# Fitting a minibinder to a helix-turn-helix regulator

The site poses a problem of mixed chemistry: a binder must cover nonpolar side chains spread over a helix and neighbouring strands while accommodating the charged residues among them. The target is a helix-turn-helix transcriptional regulator from Pseudomonadota, or possibly one domain of it. All structures and binding outcomes here come from prediction, not measurement.

Target sequence: MSDQTEIHDDDKRVRELADRLGFITENDFQLLADATPLTVREWRKRGSGPKYVRLGKRYFYPMTAVREFMESIVHERQANFRGAALL

Starting 91-residue minibinder: NYVSPEKRARVAPLDDEMAKGLDKLAAANGETTNGLLVALTFAQAYIARGGDPQIPKDAREFLSIIKPDKKSKKYIERIYQTFLRIVKVLQ

Binder helix 2 lies against target Leu21 to Phe23, Val53 and Leu55, while binder helix 3 follows the target helix from Arg13 to Leu21 and reaches target Leu55 and Phe60. Each step makes replacements in the current lead, the best binder so far.

## 1. F42L and D58T

Binder Phe42 rests on target Leu21 and Phe23, while binder Asp58 touches target Leu17 and Leu21 and forms a salt bridge with Arg20. Predicted affinity falls sharply, and the starting design is retained. The variant cannot be placed reliably. Losing aromatic packing and a charge pair together is a plausible cause.

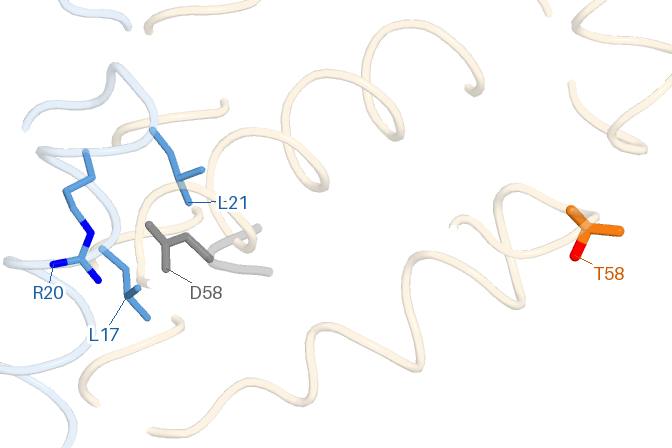
D58T overlaid on the earlier pose near target Leu17, Arg20 and Leu21, with the old side chain gray, the new one orange and target residues blue. Throughout, dashed lines are the polar contacts of just the one model drawn; a bond that most other predictions lack is treated as absent in the text.

## 2. F42Y, R49K and I65V

Binder Phe42 covers target Leu21 and Phe23, binder Arg49 grazes target Arg20, and binder Ile65 meets target Arg13 and Val14. Predicted affinity holds about level, so the variant is not adopted. Tyr42 and Lys49 preserve their contacts, while Val65 reaches only target Val14. New packing of binder Ile55 on target Leu21 and binder Phe62 on target Phe23 may compensate.

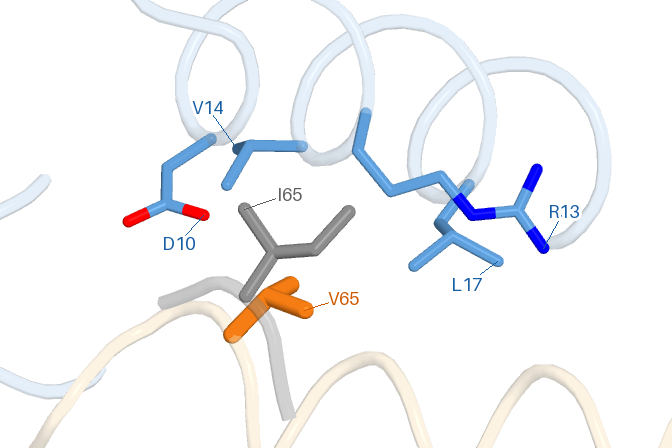
I65V beside target Asp10, Arg13, Val14 and Leu17.

## 3. F42L and A45L

Binder Phe42 and Ala45 both touch target Leu21, and the ring also meets target Phe23. The modelled interface deteriorates, and the pair is dropped. The leucines keep those partners, but the binder shifts, its Thr41 trading target Gly22 for Pro62. Either the missing ring or added bulk at position 45 could be responsible.

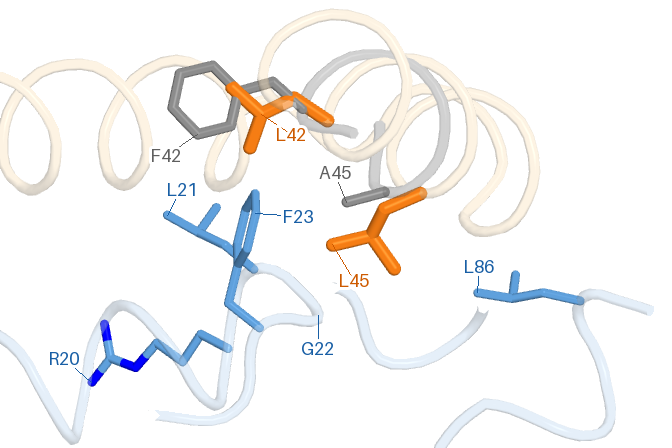
A45L and F42L with target Arg20, Leu21, Gly22 and Phe23.

## 4. N1Q and K67Y

Binder Asn1 and Lys67 sit in loops without lasting target contact. Predicted affinity rises, and this variant becomes the current lead. Gln1 remains uninvolved, whereas Tyr67 lies against target Leu55 and Gly56 and hydrogen-bonds to the Gly56 backbone. Tyrosine, offering both a ring and a hydroxyl, is the likelier contributor, although it is not tested alone.

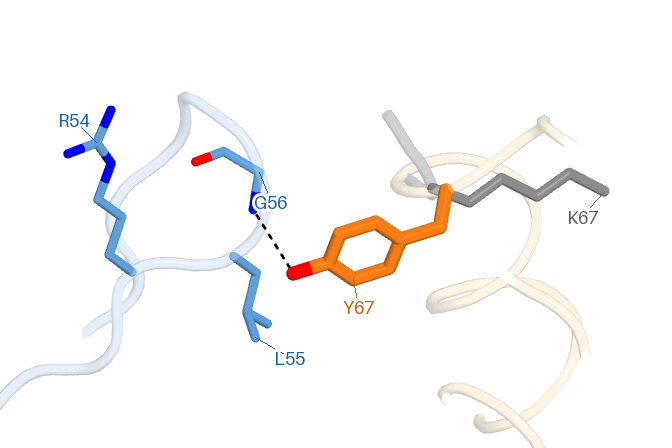
K67Y next to target Arg54, Leu55 and Gly56.

## 5. N34T, I55P and D58N

In the current lead, Asn34 touches target Val53 and hydrogen-bonds to the target Arg54 backbone. Binder Ile55 brushes target Arg20 and Leu21, and binder Asp58 pairs with that arginine. The modelled interface deteriorates severely, and nothing is kept. No dependable pose emerges. Proline may disrupt binder helix 3, and neutral asparagine cannot maintain the salt bridge.

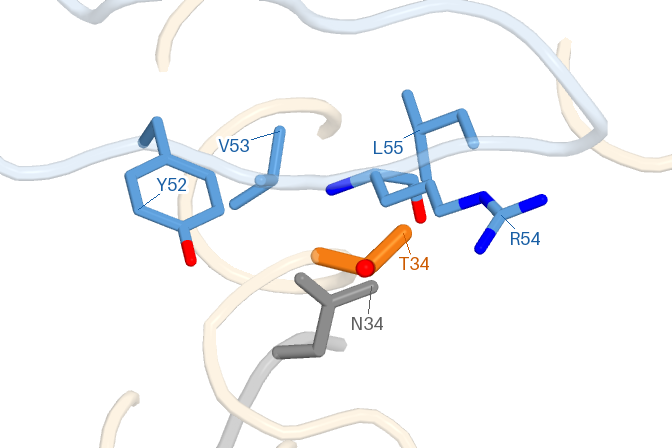
N34T overlaid on the earlier pose, with target Tyr52 to Leu55.

## 6. L40K, P56A and Y67E

Binder Leu40 and Pro56 have no regular target partner, while binder Tyr67 engages target Leu55 and Gly56. A large fall in predicted affinity leaves the current lead in place. The binding geometry becomes uncertain. Glutamate probably suits the nonpolar target Leu55 poorly, though the other replacements could also disturb the binder's fold.

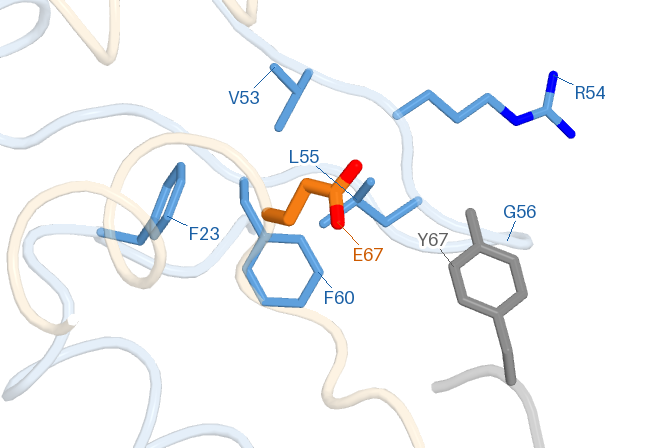
Y67E overlaid on the earlier pose, with target Phe23, Val53 to Gly56 and Phe60.

## 7. N34Q, V38A and A59D

Binder Asn34 meets target Val53 and Arg54, binder Val38 nestles among target Phe23, Val53 and Leu55, and binder Ala59 skims target Leu21. Predicted affinity falls steeply, and the set is discarded. Without a trustworthy pose, explanations are tentative: alanine may leave a hydrophobic cavity, and aspartate may bring charge too near target Leu21.

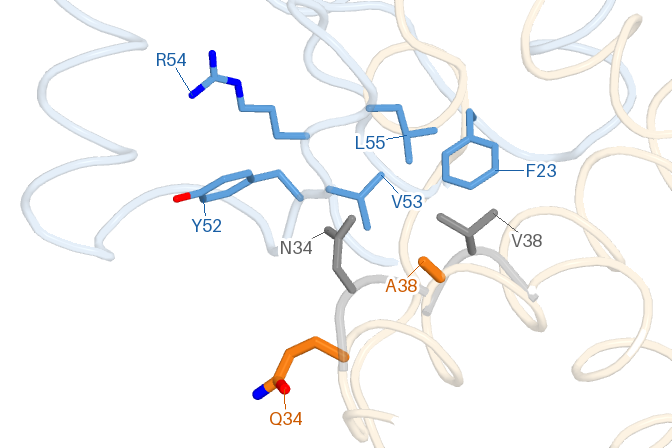
V38A and N34Q overlaid on the earlier pose, with target Phe23 and Tyr52 to Leu55.

## 8. Q54W and I66F

In binder helix 3, Gln54 lightly touches target Arg20, and Ile66 sits against target Leu55 and Phe60. The modelled interface deteriorates greatly, so the current lead stands. No clear docking arrangement remains. Both replacements add bulk, and phenylalanine may not fit the space that isoleucine fills.

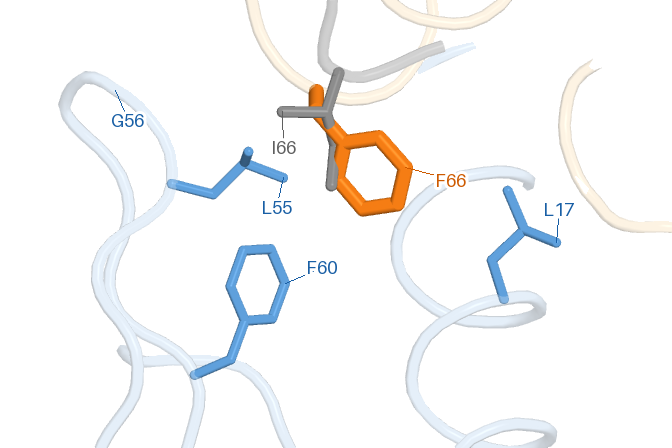
I66F among target Leu17, Leu55, Gly56 and Phe60.

## 9. G21V, N34D and R49N

Binder Gly21, in helix 1, lacks a steady target partner. Binder Asn34 contacts target Val53 and the Arg54 backbone, and binder Arg49 just reaches target Arg20. The modelled interface improves, and all three replacements carry forward. Asp34 retains the packing without the hydrogen bond, Asn49 stays marginal, and Val21 gains no partner. These contacts do not explain the gain.

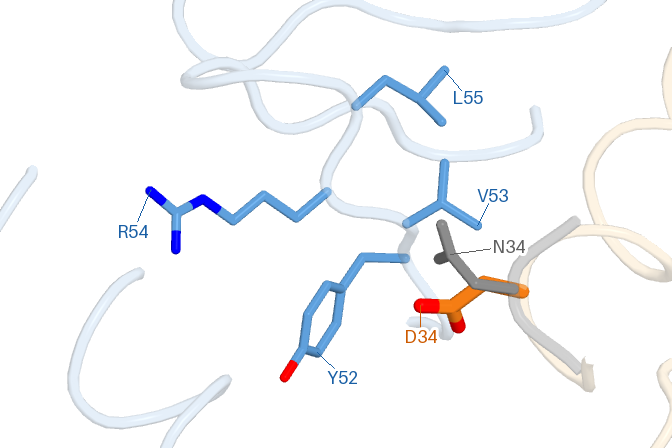
N34D alongside target Tyr52, Val53, Arg54 and Leu55.

## 10. A12P, L14R and D58L

In a binder loop, Leu14 makes no consistent contact and Ala12 grazes target Lys51. Binder Asp58 contacts target Leu17, Arg20 and Leu21. Predicted affinity falls, and the variant is set aside. In a shifted pose, neither loop residue engages, and Leu58 touches target Leu17 and Arg20. Its inability to form a polar bond with the arginine may account for the loss.

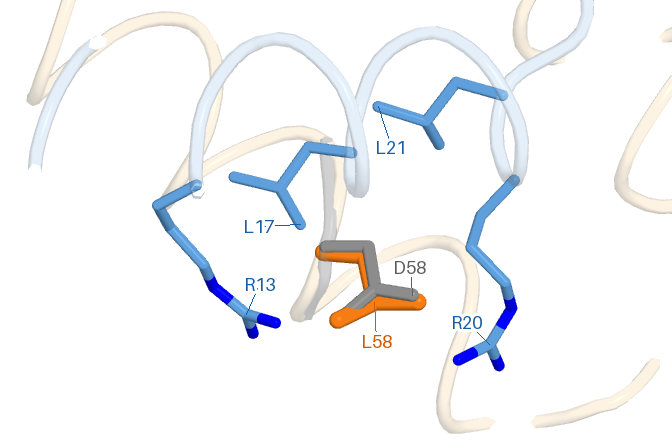
D58L with target Arg13, Leu17, Arg20 and Leu21.

## 11. P5Q, F42Y and F62W

Binder Pro5 lies outside the interface, binder Phe42 covers target Leu21 and Phe23, and binder Phe62 sits among target Leu17, Ala18, Leu21, Leu55 and Phe60. The modelled interface deteriorates drastically, and none of the replacements survives. The binder moves, no new residue holds a target contact, and its Asp58 loses target Leu21. Since Tyr42 is tolerated in step 2, an oversized Trp62 is the main suspect.

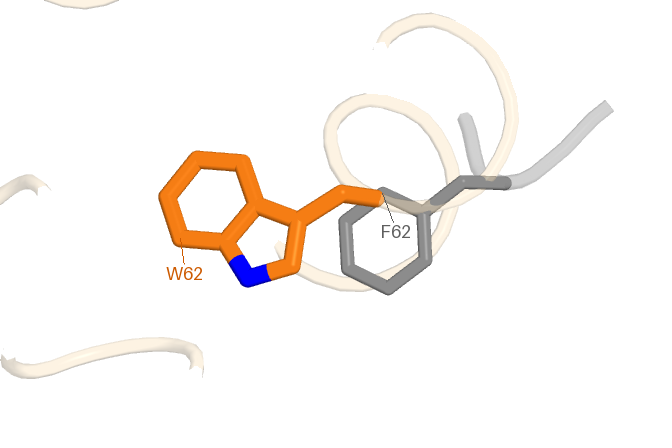
F62W with the old binder overlaid on the new pose and no target residue near enough to draw.

## 12. L37W and F42I

Binder Leu37 lies on target Val53 and Pro62, and binder Phe42 on target Leu21 and Phe23. With this pair, predicted affinity falls and the current lead is unchanged. Trp37 keeps target Val53 but exchanges Pro62 for Lys51, while Ile42 loses target Phe23. Either change could leave the nonpolar surface less well covered.

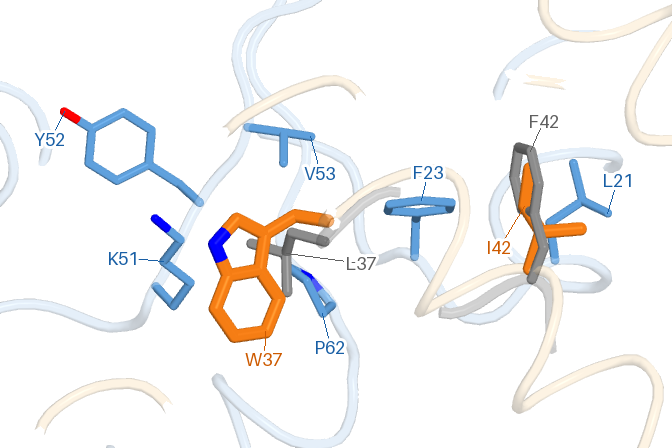
L37W and F42I with target Leu21, Phe23, Lys51, Val53 and Pro62.

## 13. L40E and I86V

Neither Leu40 in binder helix 2 nor Ile86 in binder helix 4 consistently touches the target. Predicted affinity rises, and both replacements enter the current lead. Glu40 and Val86 also stay out of the interface, so direct contacts offer no explanation. An effect on the binder's charge or internal packing is possible.

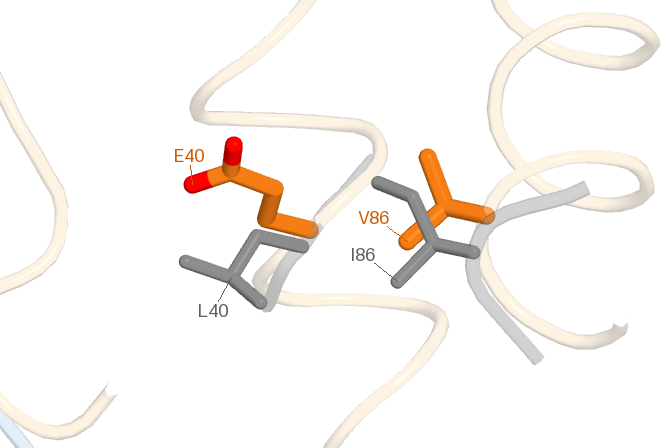
L40E and I86V, with no target residue close enough to draw.

## 14. Q1E, I55V and Y67V

Binder Gln1 has no stable partner, binder Ile55 skims target Arg20 and Leu21, and binder Tyr67 holds target Leu55 and Gly56. The modelled interface deteriorates, and the variant is dropped. The pose shifts, bringing binder Ile66 onto target Val14. Glu1 stays free, Val55 brushes only target Leu21, and Val67 retains only target Leu55. Losing the packing and hydrogen bond at target Gly56 probably contributes.

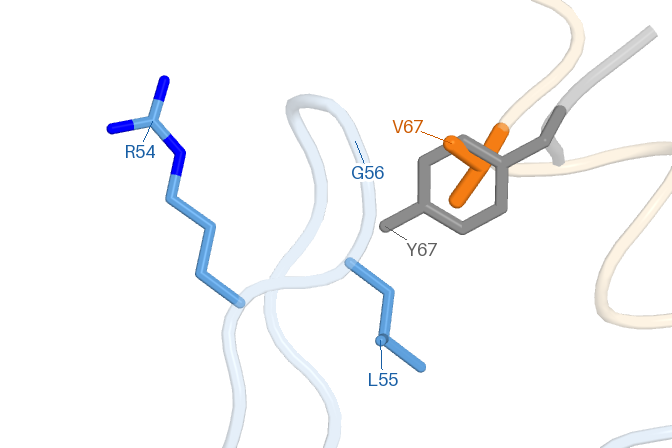
Y67V near target Arg54, Leu55 and Gly56.

## 15. Y2N, R8K and D58Q

Binder Tyr2 and Arg8 are unengaged loop residues, while binder Asp58 touches target Leu17 and Leu21 and pairs with Arg20. Predicted affinity is essentially unchanged, and the current lead stays. The loop positions remain free. Gln58 lies against target Leu17 and Arg20, hydrogen-bonding to the latter, and binder Ile55 settles onto target Arg20 and Leu21. Together these contacts may offset the lost salt bridge.

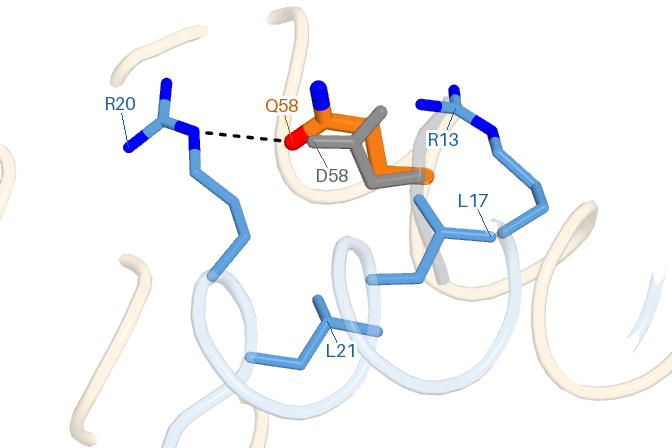
D58Q beside target Arg13, Leu17, Arg20 and Leu21.

## 16. Y2H, D34L and F62L

Binder Tyr2 makes no lasting contact, binder Asp34 touches target Val53, and binder Phe62 spans the target's helix and strands. Predicted affinity falls, and the replacements are not kept. His2 stays free and Leu34 keeps target Val53. Leu62 meets target Val14, Leu17 and Leu21 but loses Ala18, Leu55 and Phe60. Losing the strands likely outweighs a new contact between binder Ala59 and target Leu21.

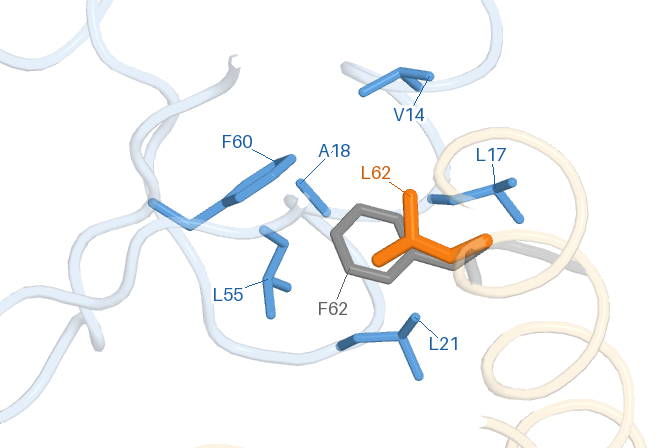
F62L among target Val14, Leu17, Ala18, Leu21, Leu55 and Phe60.

## The resulting design

The best design comes from step 13 and carries N1Q, G21V, N34D, L40E, R49N, K67Y and I86V. Its interface is confidently modelled, and its predicted affinity is far above that of the start.

Final sequence: QYVSPEKRARVAPLDDEMAKVLDKLAAANGETTDGLLVAETFAQAYIANGGDPQIPKDAREFLSIIYPDKKSKKYIERIYQTFLRVVKVLQ

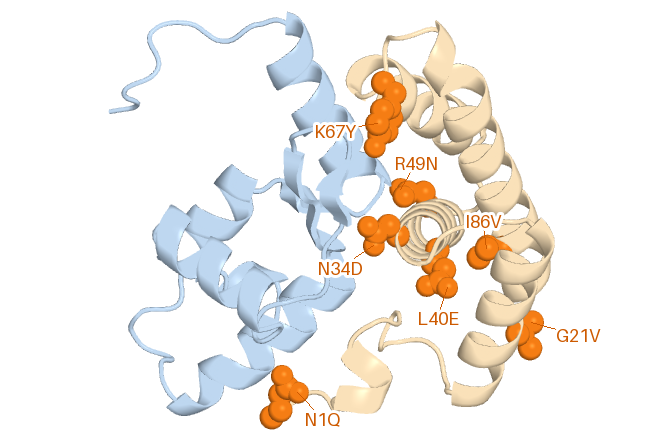
The final complex, with the target pale blue, the binder pale orange and side chains that differ from the start as orange spheres.

## What this target wants from a binder

The predictions favor a closely fitted nonpolar core, though grouped replacements make each position's role an inference. On the binder, Phe62 links the target's helix and strands, and an aromatic residue at 42 covers target Leu21 and Phe23. Binder Leu37, Val38, Thr41, Ala45, Ile65 and Ile66 complete this surface with small or medium side chains.

At the rim, the models favor polar partners: binder Glu61 for target Arg13, aspartate or glutamine at binder position 58 for target Arg20, and binder Tyr67 for the target Gly56 backbone, with additional packing on target Leu55. Aspartate is accommodated at binder position 34.

Predicted affinity is lower in variants that enlarge binder positions 37, 45, 62 or 66, shrink 38, or remove the ring at 42, 62 or 67. The predictions also argue against proline at binder position 55 and threonine, asparagine or leucine at 58.